Designing an antibody Fv against a GyrI-like protein

The target is a GyrI-like small molecule binding domain-containing protein from a Clostridiales bacterium.

Target sequence: MAKKKNPPAHPKVRFVSIAERLSVQTLHIGPYSEETENIKNLHRFAEIEGYSLIGKHHEIYLSDARKTAPGKLRTIIRQPVEKA

Starting Fv, numbered sequentially along each chain: VH: QVQLVQSGAEVKKPGASVKVSCKASGYTFTDQPMHWVRQAPGQGLEWMGTIIPVDGYTNYAQKFQGRVSMTRDTSTSTVYMELSSLRYEDTAVYYCARELLIAIGEGRYKLTNALDYWGQGTLVTVSS VL: QSVLTQPASVSGSPGQSITISCTGTSSMVEYLDSVSWYQQHPGKAPKLMIYEVSKRPSGVSSRFSGSKSGNTASLTISGLQAEDEADYYCFSPANEDTDVFGGGTKLTVL

Folding the sequences together gives this model.
């Protein structure tokens, strides 16, 4: 029997165009160690939409880990992409 | 070039509300928190709060809890500060100020809690 | 009164060095690693002079330097000039959720 699906707590993924290259990005709220699922979702979104990943994703730390509890940390995860 | 352009001066009566806008240009609006800082005539700088534009998350100084609301519109790269139940002592110049973001390695960036660009200021006068 | 204490005024003669202190509470020692300093001339918006204790933004004179010991941050201006006459503010996180400015210091160049 398939396990009951838990709802994801992931931020919305969207396309952005900025001074940097065309990218997909998402906001991760939580410990840095729990970013893996959001990164996978970000990469999957780009690939499903017909984009190739360019290099490694970038991270923008919007919280200071010294003063912010791990569950409240805010991090922008941004992956540069290109279309064929 | 980075610019923060604020709405014009306001005159309000005690008990009214005021909403000040700050339009950002020349950088990625959602990457950097915006702070609101005021300065009463002849007085020092007073921190009011911060908004993170990517998701609208806010922190307010305890003094303003319940009277201040900070919002943003990502489609126009604009932040807003609304102050309600105005008193004579709320007469001040209100500034928006961007938090400085610095690179710390390949593709990683962090905030500094420093305010590198400031709007021109908006005078709000509370007078009967 | 601010939890960041600055002297109300300091003065110096052209060519001298002066130091402005900014003292927080004992709980602020680590928060003050994020201290920044602002210069404000009358009628103007503040200008960032120093961030993260001792770092200068591009375009700020090397006459401005910063340091920290324990819960006291300091701004030092060497080779004092007439245009340095202004108000100076320190700014720091005070706790997890709150930022605070010092009360400000009026620098007079005599």

All the structures and binding effects described here come from computational prediction, and none has been measured.

The first mutant pairs heavy-chain L101M with light-chain P93T, and predicted binding is about unchanged. In CDR-H3, methionine only grazes target I60, which the leucine rests against. In CDR-L3, threonine packs against target K67 and hydrogen-bonds to it, where proline hardly reaches. The pose shifts, and the loss and gain may cancel. The starting design remains the running best.

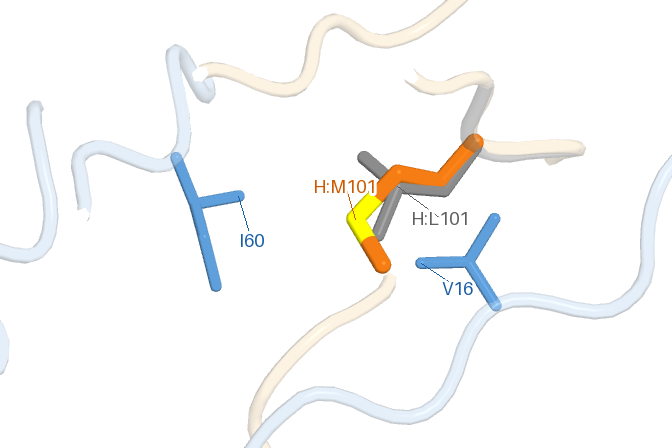
Heavy-chain L101M near target V16 and I60, with the old binder laid onto the new pose, the old side chain gray, the new one orange and target residues blue. Only one of the repeated predictions is pictured each time, with dashes for its possible hydrogen bonds; the description keeps to bonds found in a majority of the models.

Heavy-chain D55Y with light-chain E96D gives a far poorer predicted binder. In the running best, heavy-chain D55 in CDR-H2 lies against target L27 and forms a salt bridge with target R74, while light-chain E96 touches target K67 and T68. The mutant cannot be placed reliably on the target. Losing the charge that pairs with the arginine is a plausible cause, though either swap could contribute.

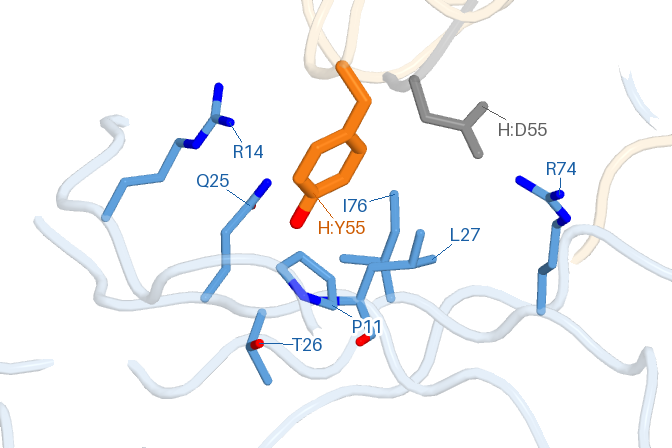
Heavy-chain D55Y among target residues including L27, R74 and I76.

Next come heavy-chain Y57F and N113F, which leave predicted binding level. The CDR-H2 ring still leans on target R74 without its hydroxyl, and the new CDR-H3 phenylalanine meets target D64. Meanwhile, target R66 trades its salt bridge with light-chain D33 for a hydrogen bond to the backbone of light-chain E30. Ties like this are not carried forward.

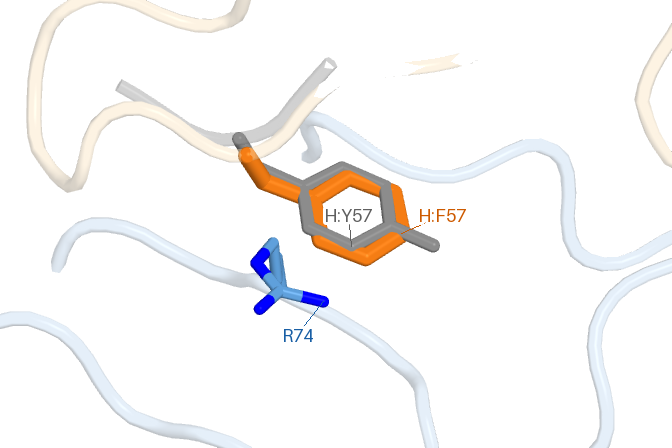
Heavy-chain Y57F beside target R74.

With heavy-chain T28A and Y109E, the design is neither a better nor a poorer predicted binder. The pose shifts, and alanine in CDR-H1 gives up most of the contact with target I18. Glutamate in CDR-H3 keeps the tyrosine's backbone hydrogen bonds to target E59 and Y61 and its packing against target I60. Main-chain pairing needs no aromatic ring, which may explain the tolerance.

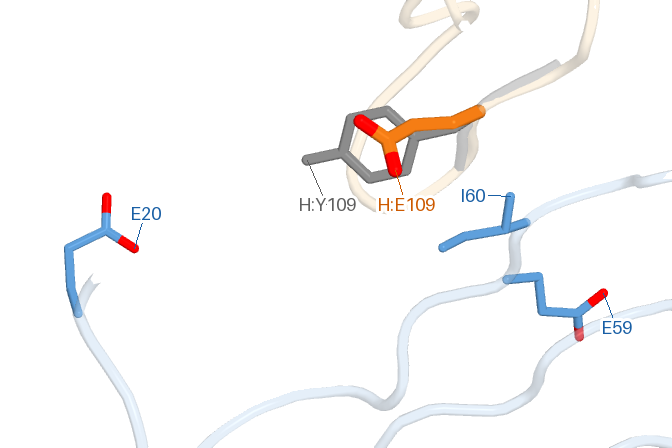
Heavy-chain Y109E with target E20, E59 and I60.

Combining heavy-chain R108F and Y109V with light-chain N95D makes a poorer predicted binder. The contacts do not show why: phenylalanine still covers target Y61 and adds target E59, valine preserves the backbone pairing, and light-chain position 95 has no lasting contact before or after.

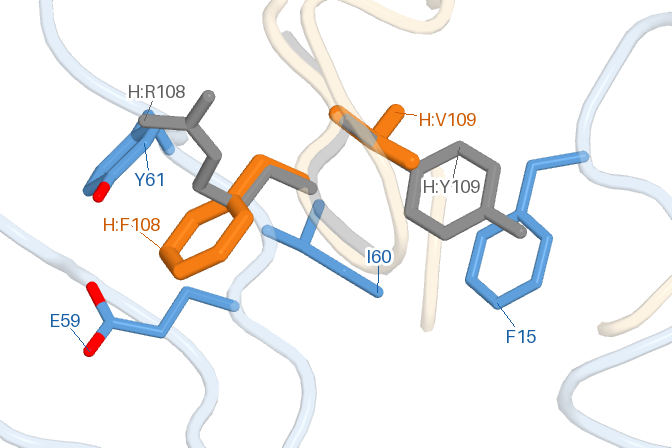
Heavy-chain Y109V and R108F near target E59, I60 and Y61, with the old binder overlaid on the new pose.

The mutant carrying heavy-chain D55S, R108S and Y109F is a much poorer predicted binder, and its pose is too uncertain to read. The serines remove the charge facing target R74 and the long side chain lying on target Y61. This is another large drop involving heavy-chain D55, which raises suspicion about the salt bridge without isolating it.

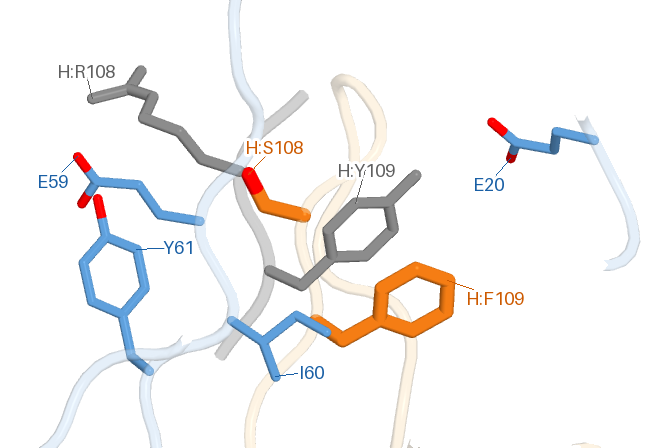
Heavy-chain Y109F and R108S with target E59, I60 and Y61.

Heavy-chain T30D plus light-chain E96H yields a comparable predicted binder. In a shifted pose, the CDR-H1 aspartate gains a salt bridge to target R14 and a hydrogen bond to target Q25, which threonine only brushes. The histidine holds on to target K67 but loses T68. New polar contacts must repay the cost of shedding water, which may be why these bring no net gain.

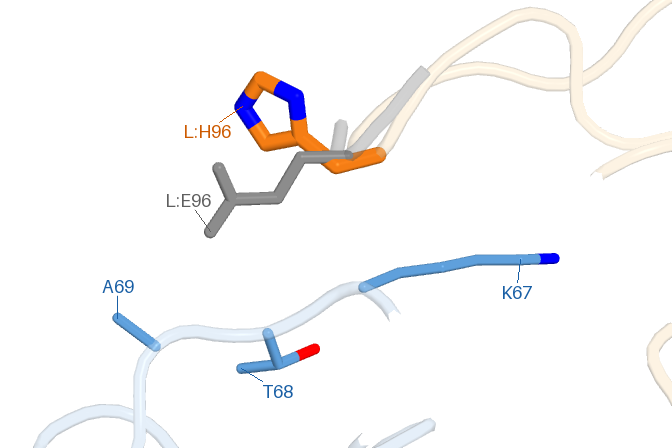
Light-chain E96H beside target K67, T68 and A69.

Swapping in heavy-chain K110H and N113A makes little difference to predicted binding. Histidine settles against target Y61, which lysine merely skims, and alanine drops a faint contact with target K67. Neither original CDR-H3 side chain seems essential here.

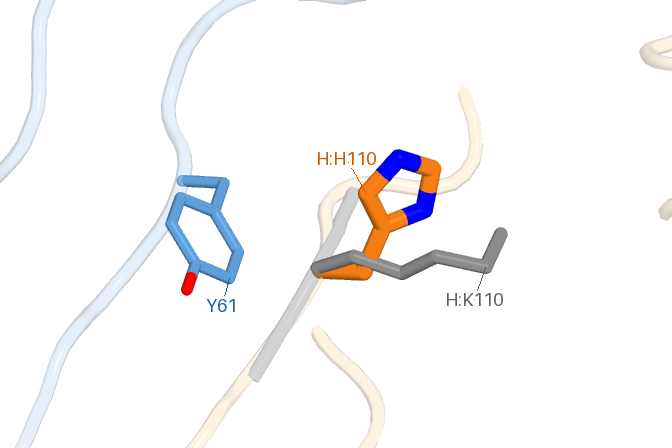
Heavy-chain K110H next to target Y61.

Heavy-chain V54T and Y57D, together with light-chain E96I, match the running best in predicted binding. Threonine, shaped much like valine, keeps the packing on target L27 and I76, and aspartate adds a salt bridge to target R74. Isoleucine retains target K67 but not T68. As the pose shifts, some contacts form, while light-chain Y31 leaves target K67 and light-chain D33 loses its bridge to target R66, so the changes may offset each other.

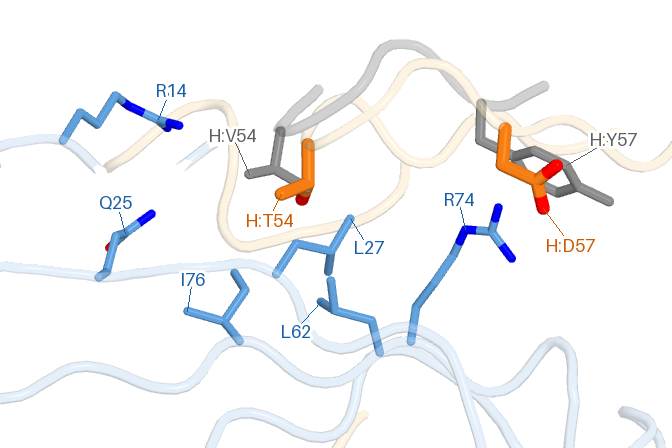
Heavy-chain V54T and Y57D among target residues including L27, R74 and I76.

Heavy-chain D55A and L111F produce a far poorer predicted binder, with no dependable pose. Alanine cannot pair with the charge of target R74, and phenylalanine adds bulk where the CDR-H3 leucine meets target L62. Either swap, or both, could be responsible.

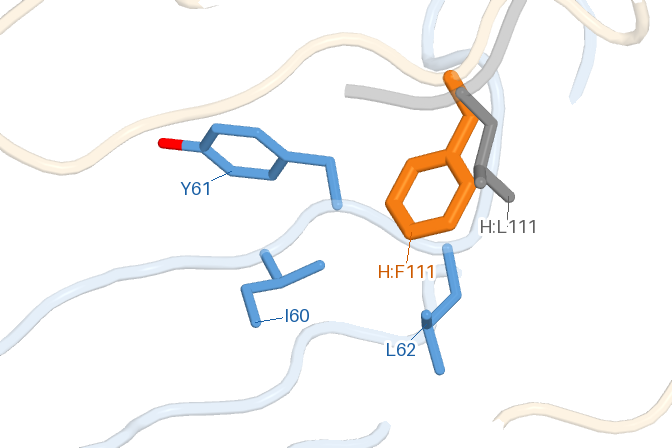
Heavy-chain L111F with target I60, Y61 and L62.

A mutant with heavy-chain G107S and L111D and light-chain Y31F is an equivalent predicted binder. The pose moves, and serine keeps the backbone bond to target E59 while reaching target H58. Aspartate still touches target L62 and now pairs its backbone with target Y61, suggesting that this position need not be hydrophobic. In CDR-L1, phenylalanine lies against target K67 as tyrosine does.

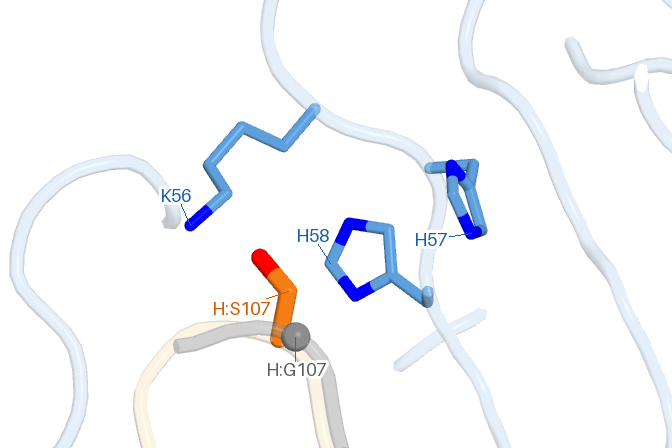
Heavy-chain G107S near target K56, H57 and H58, with the old binder superimposed on the new pose.

Heavy-chain Y57H, Y109E and K110Q together make a better predicted binder, which becomes the running best. Histidine stays against target R74, and glutamate preserves the backbone pairing. The clearest change is at the glutamine, which hydrogen-bonds to the backbone of target Y61 and S63, where lysine made only glancing contact. An amide can both donate and accept hydrogen bonds, so it suits exposed main chain. It is a likely contributor, although the gain belongs to the swaps as a set.

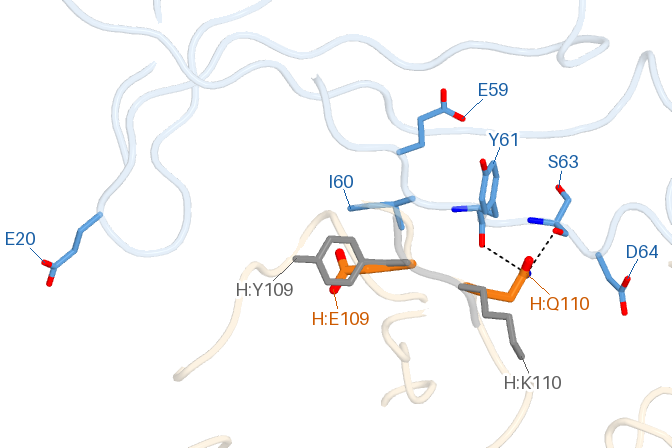
Heavy-chain Y109E and K110Q with target residues including E59, I60, Y61 and S63.

On this new background, heavy-chain R108K with light-chain D33A and S34L leaves predicted binding about where it is. Lysine covers target Y61 as arginine does, and light-chain D33 is by now only brushing target R66, so alanine has little to lose. Leucine exchanges the serine's hydrogen bond to target K67 for packing against target D64. Target K67 finds other partners in heavy-chain N113 and light-chain D99, perhaps compensating.

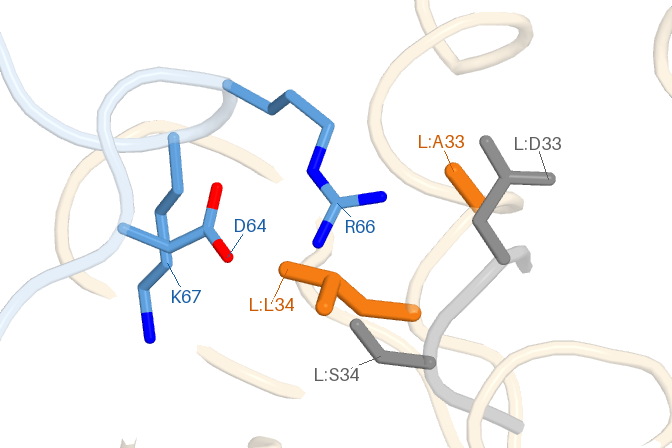
Light-chain S34L and D33A beside target D64, R66 and K67.

Heavy-chain P33N and light-chain S34M give a far better predicted binder, and both are carried forward. In CDR-H1, proline has no stable contact, whereas asparagine hydrogen-bonds to the backbone of target L62. In CDR-L1, methionine gives up the bond to target K67 and lies along target D64 and R66, where its flexible side chain may adapt well to the loop. Heavy-chain I52 and D55 also close onto target R74, and heavy-chain Q110 onto target Y61. The shares of the two swaps cannot be separated.

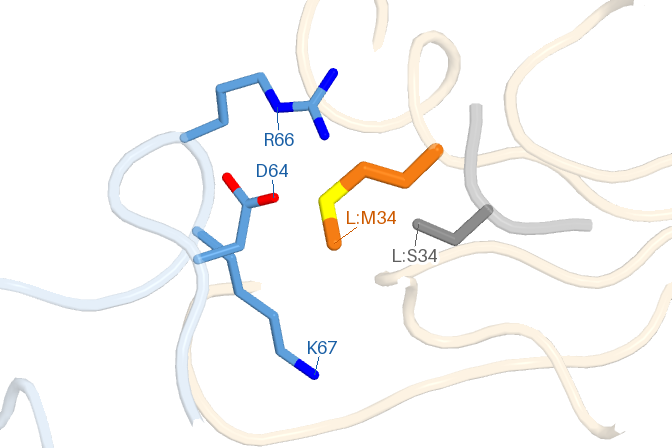
Light-chain S34M beside target D64, R66 and K67.

With heavy-chain N33D and D55S, the design is a far poorer predicted binder. Aspartate loses the bond to the backbone of target L62, possibly because it lacks the amide's donor group. Serine loses the salt bridge to target R74 and scarcely reaches either that residue or target L27. Heavy-chain Q110 also stops packing against target Y61. Both swaps remove a polar anchor, and both may matter.

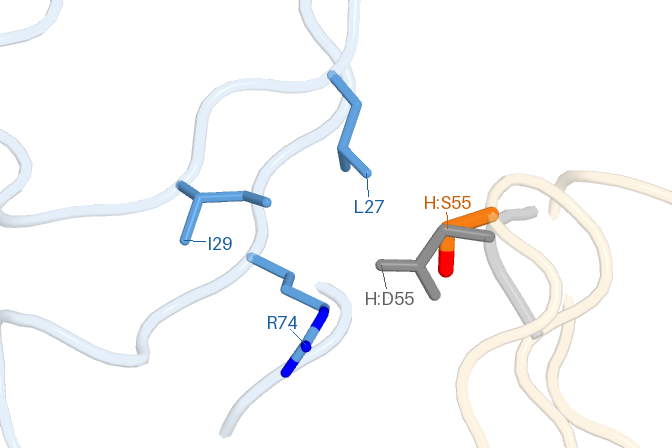
Heavy-chain D55S with target L27, I29 and R74.

Pairing heavy-chain L111F with light-chain Y31L results in a much poorer predicted binder. The contacts offer no clear reason: phenylalanine keeps the leucine's backbone bond to target Y61 and contact with target L62, even adding target I60, and the light-chain leucine still meets target K67. The larger ring may strain CDR-H3, or light-chain position 31 may prefer an aromatic residue.

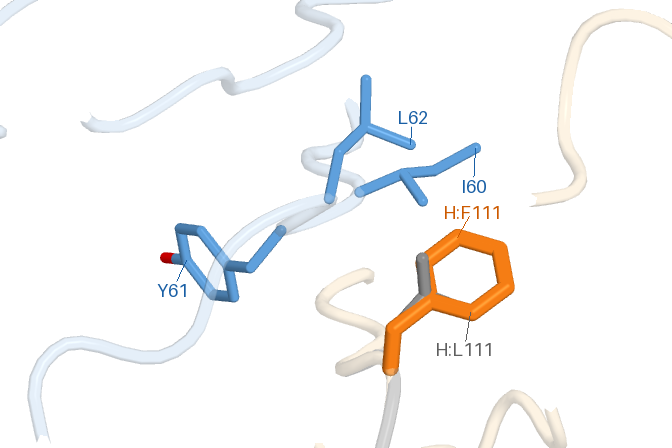
Heavy-chain L111F alongside target I60, Y61 and L62.

Heavy-chain L111N with light-chain D99Y is a better predicted binder and takes over as the running best. Asparagine keeps the leucine's contacts and adds a side-chain hydrogen bond to the backbone of target Y61. In CDR-L3, tyrosine replaces a salt bridge to target K67 with a hydrogen bond and packing, plausibly suiting both the lysine's charged tip and its hydrocarbon stem. Among other adjustments, heavy-chain H57 gains a hydrogen bond to target R74, heavy-chain I52 moves from target R74 to L62, and heavy-chain Q110 releases the backbone of target Y61. Either swap may drive the gain.

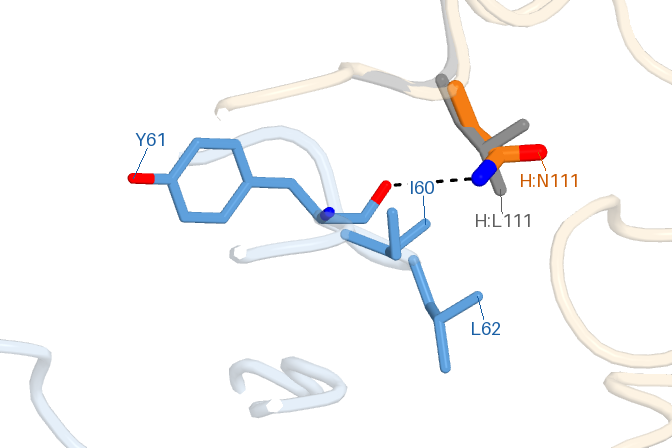
Heavy-chain L111N alongside target I60, Y61 and L62.

This last mutant is the best overall, a far better predicted binder than the start, with a confidently modelled interface. It carries heavy-chain P33N, Y57H, Y109E, K110Q and L111N, plus light-chain S34M and D99Y.

Final design: VH: QVQLVQSGAEVKKPGASVKVSCKASGYTFTDQNMHWVRQAPGQGLEWMGTIIPVDGHTNYAQKFQGRVSMTRDTSTSTVYMELSSLRYEDTAVYYCARELLIAIGEGREQNTNALDYWGQGTLVTVSS VL: QSVLTQPASVSGSPGQSITISCTGTSSMVEYLDMVSWYQQHPGKAPKLMIYEVSKRPSGVSSRFSGSKSGNTASLTISGLQAEDEADYYCFSPANEDTYVFGGGTKLTVL

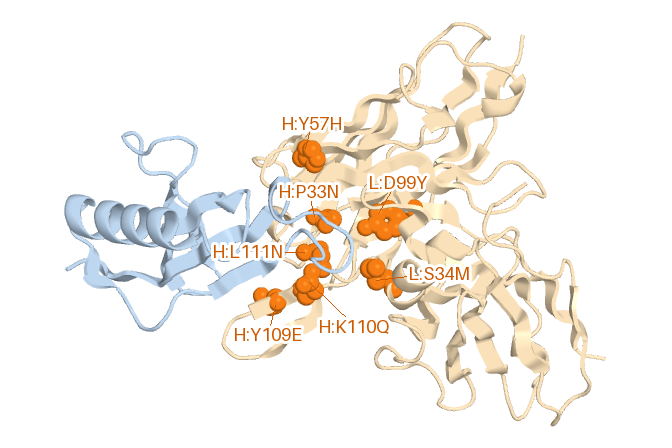
The whole final complex, with the target pale blue, the binder pale orange and side chains that differ from the start as orange spheres.

The predictions favor a binder that engages the target's exposed backbone from E59 to S63. Heavy-chain G107, E109 and N111 pair with it main chain to main chain, while neutral amides at heavy-chain positions 33, 110 and 111 add side-chain hydrogen bonds. Every improvement brings in one of these amides, though always alongside other swaps. Heavy-chain L101, I104 and R108 cover the side chains of target I60 and Y61.

They also favor aspartate at heavy-chain position 55 facing target R74, with a compact residue at heavy-chain position 54 against target L27 and I76. Heavy-chain D31 pairs with target R78, although no swap tests it. On the target loop around R66 and K67, the preferred side chains offer packing surface, as light-chain Y31, M34 and Y99 do, while acidic light-chain E52 meets target R66 and light-chain E96 and D97 meet target K72.

The main thing to avoid is replacing heavy-chain D55, since every mutant that does so is a far poorer predicted binder. Phenylalanine at heavy-chain position 111, aspartate at heavy-chain position 33 and leucine at light-chain position 31 also appear only in large predicted losses, though none of these changes is tested alone. Extra salt bridges are no guarantee either, as the mutants adding them at heavy-chain positions 30 and 57 only tie in predicted binding.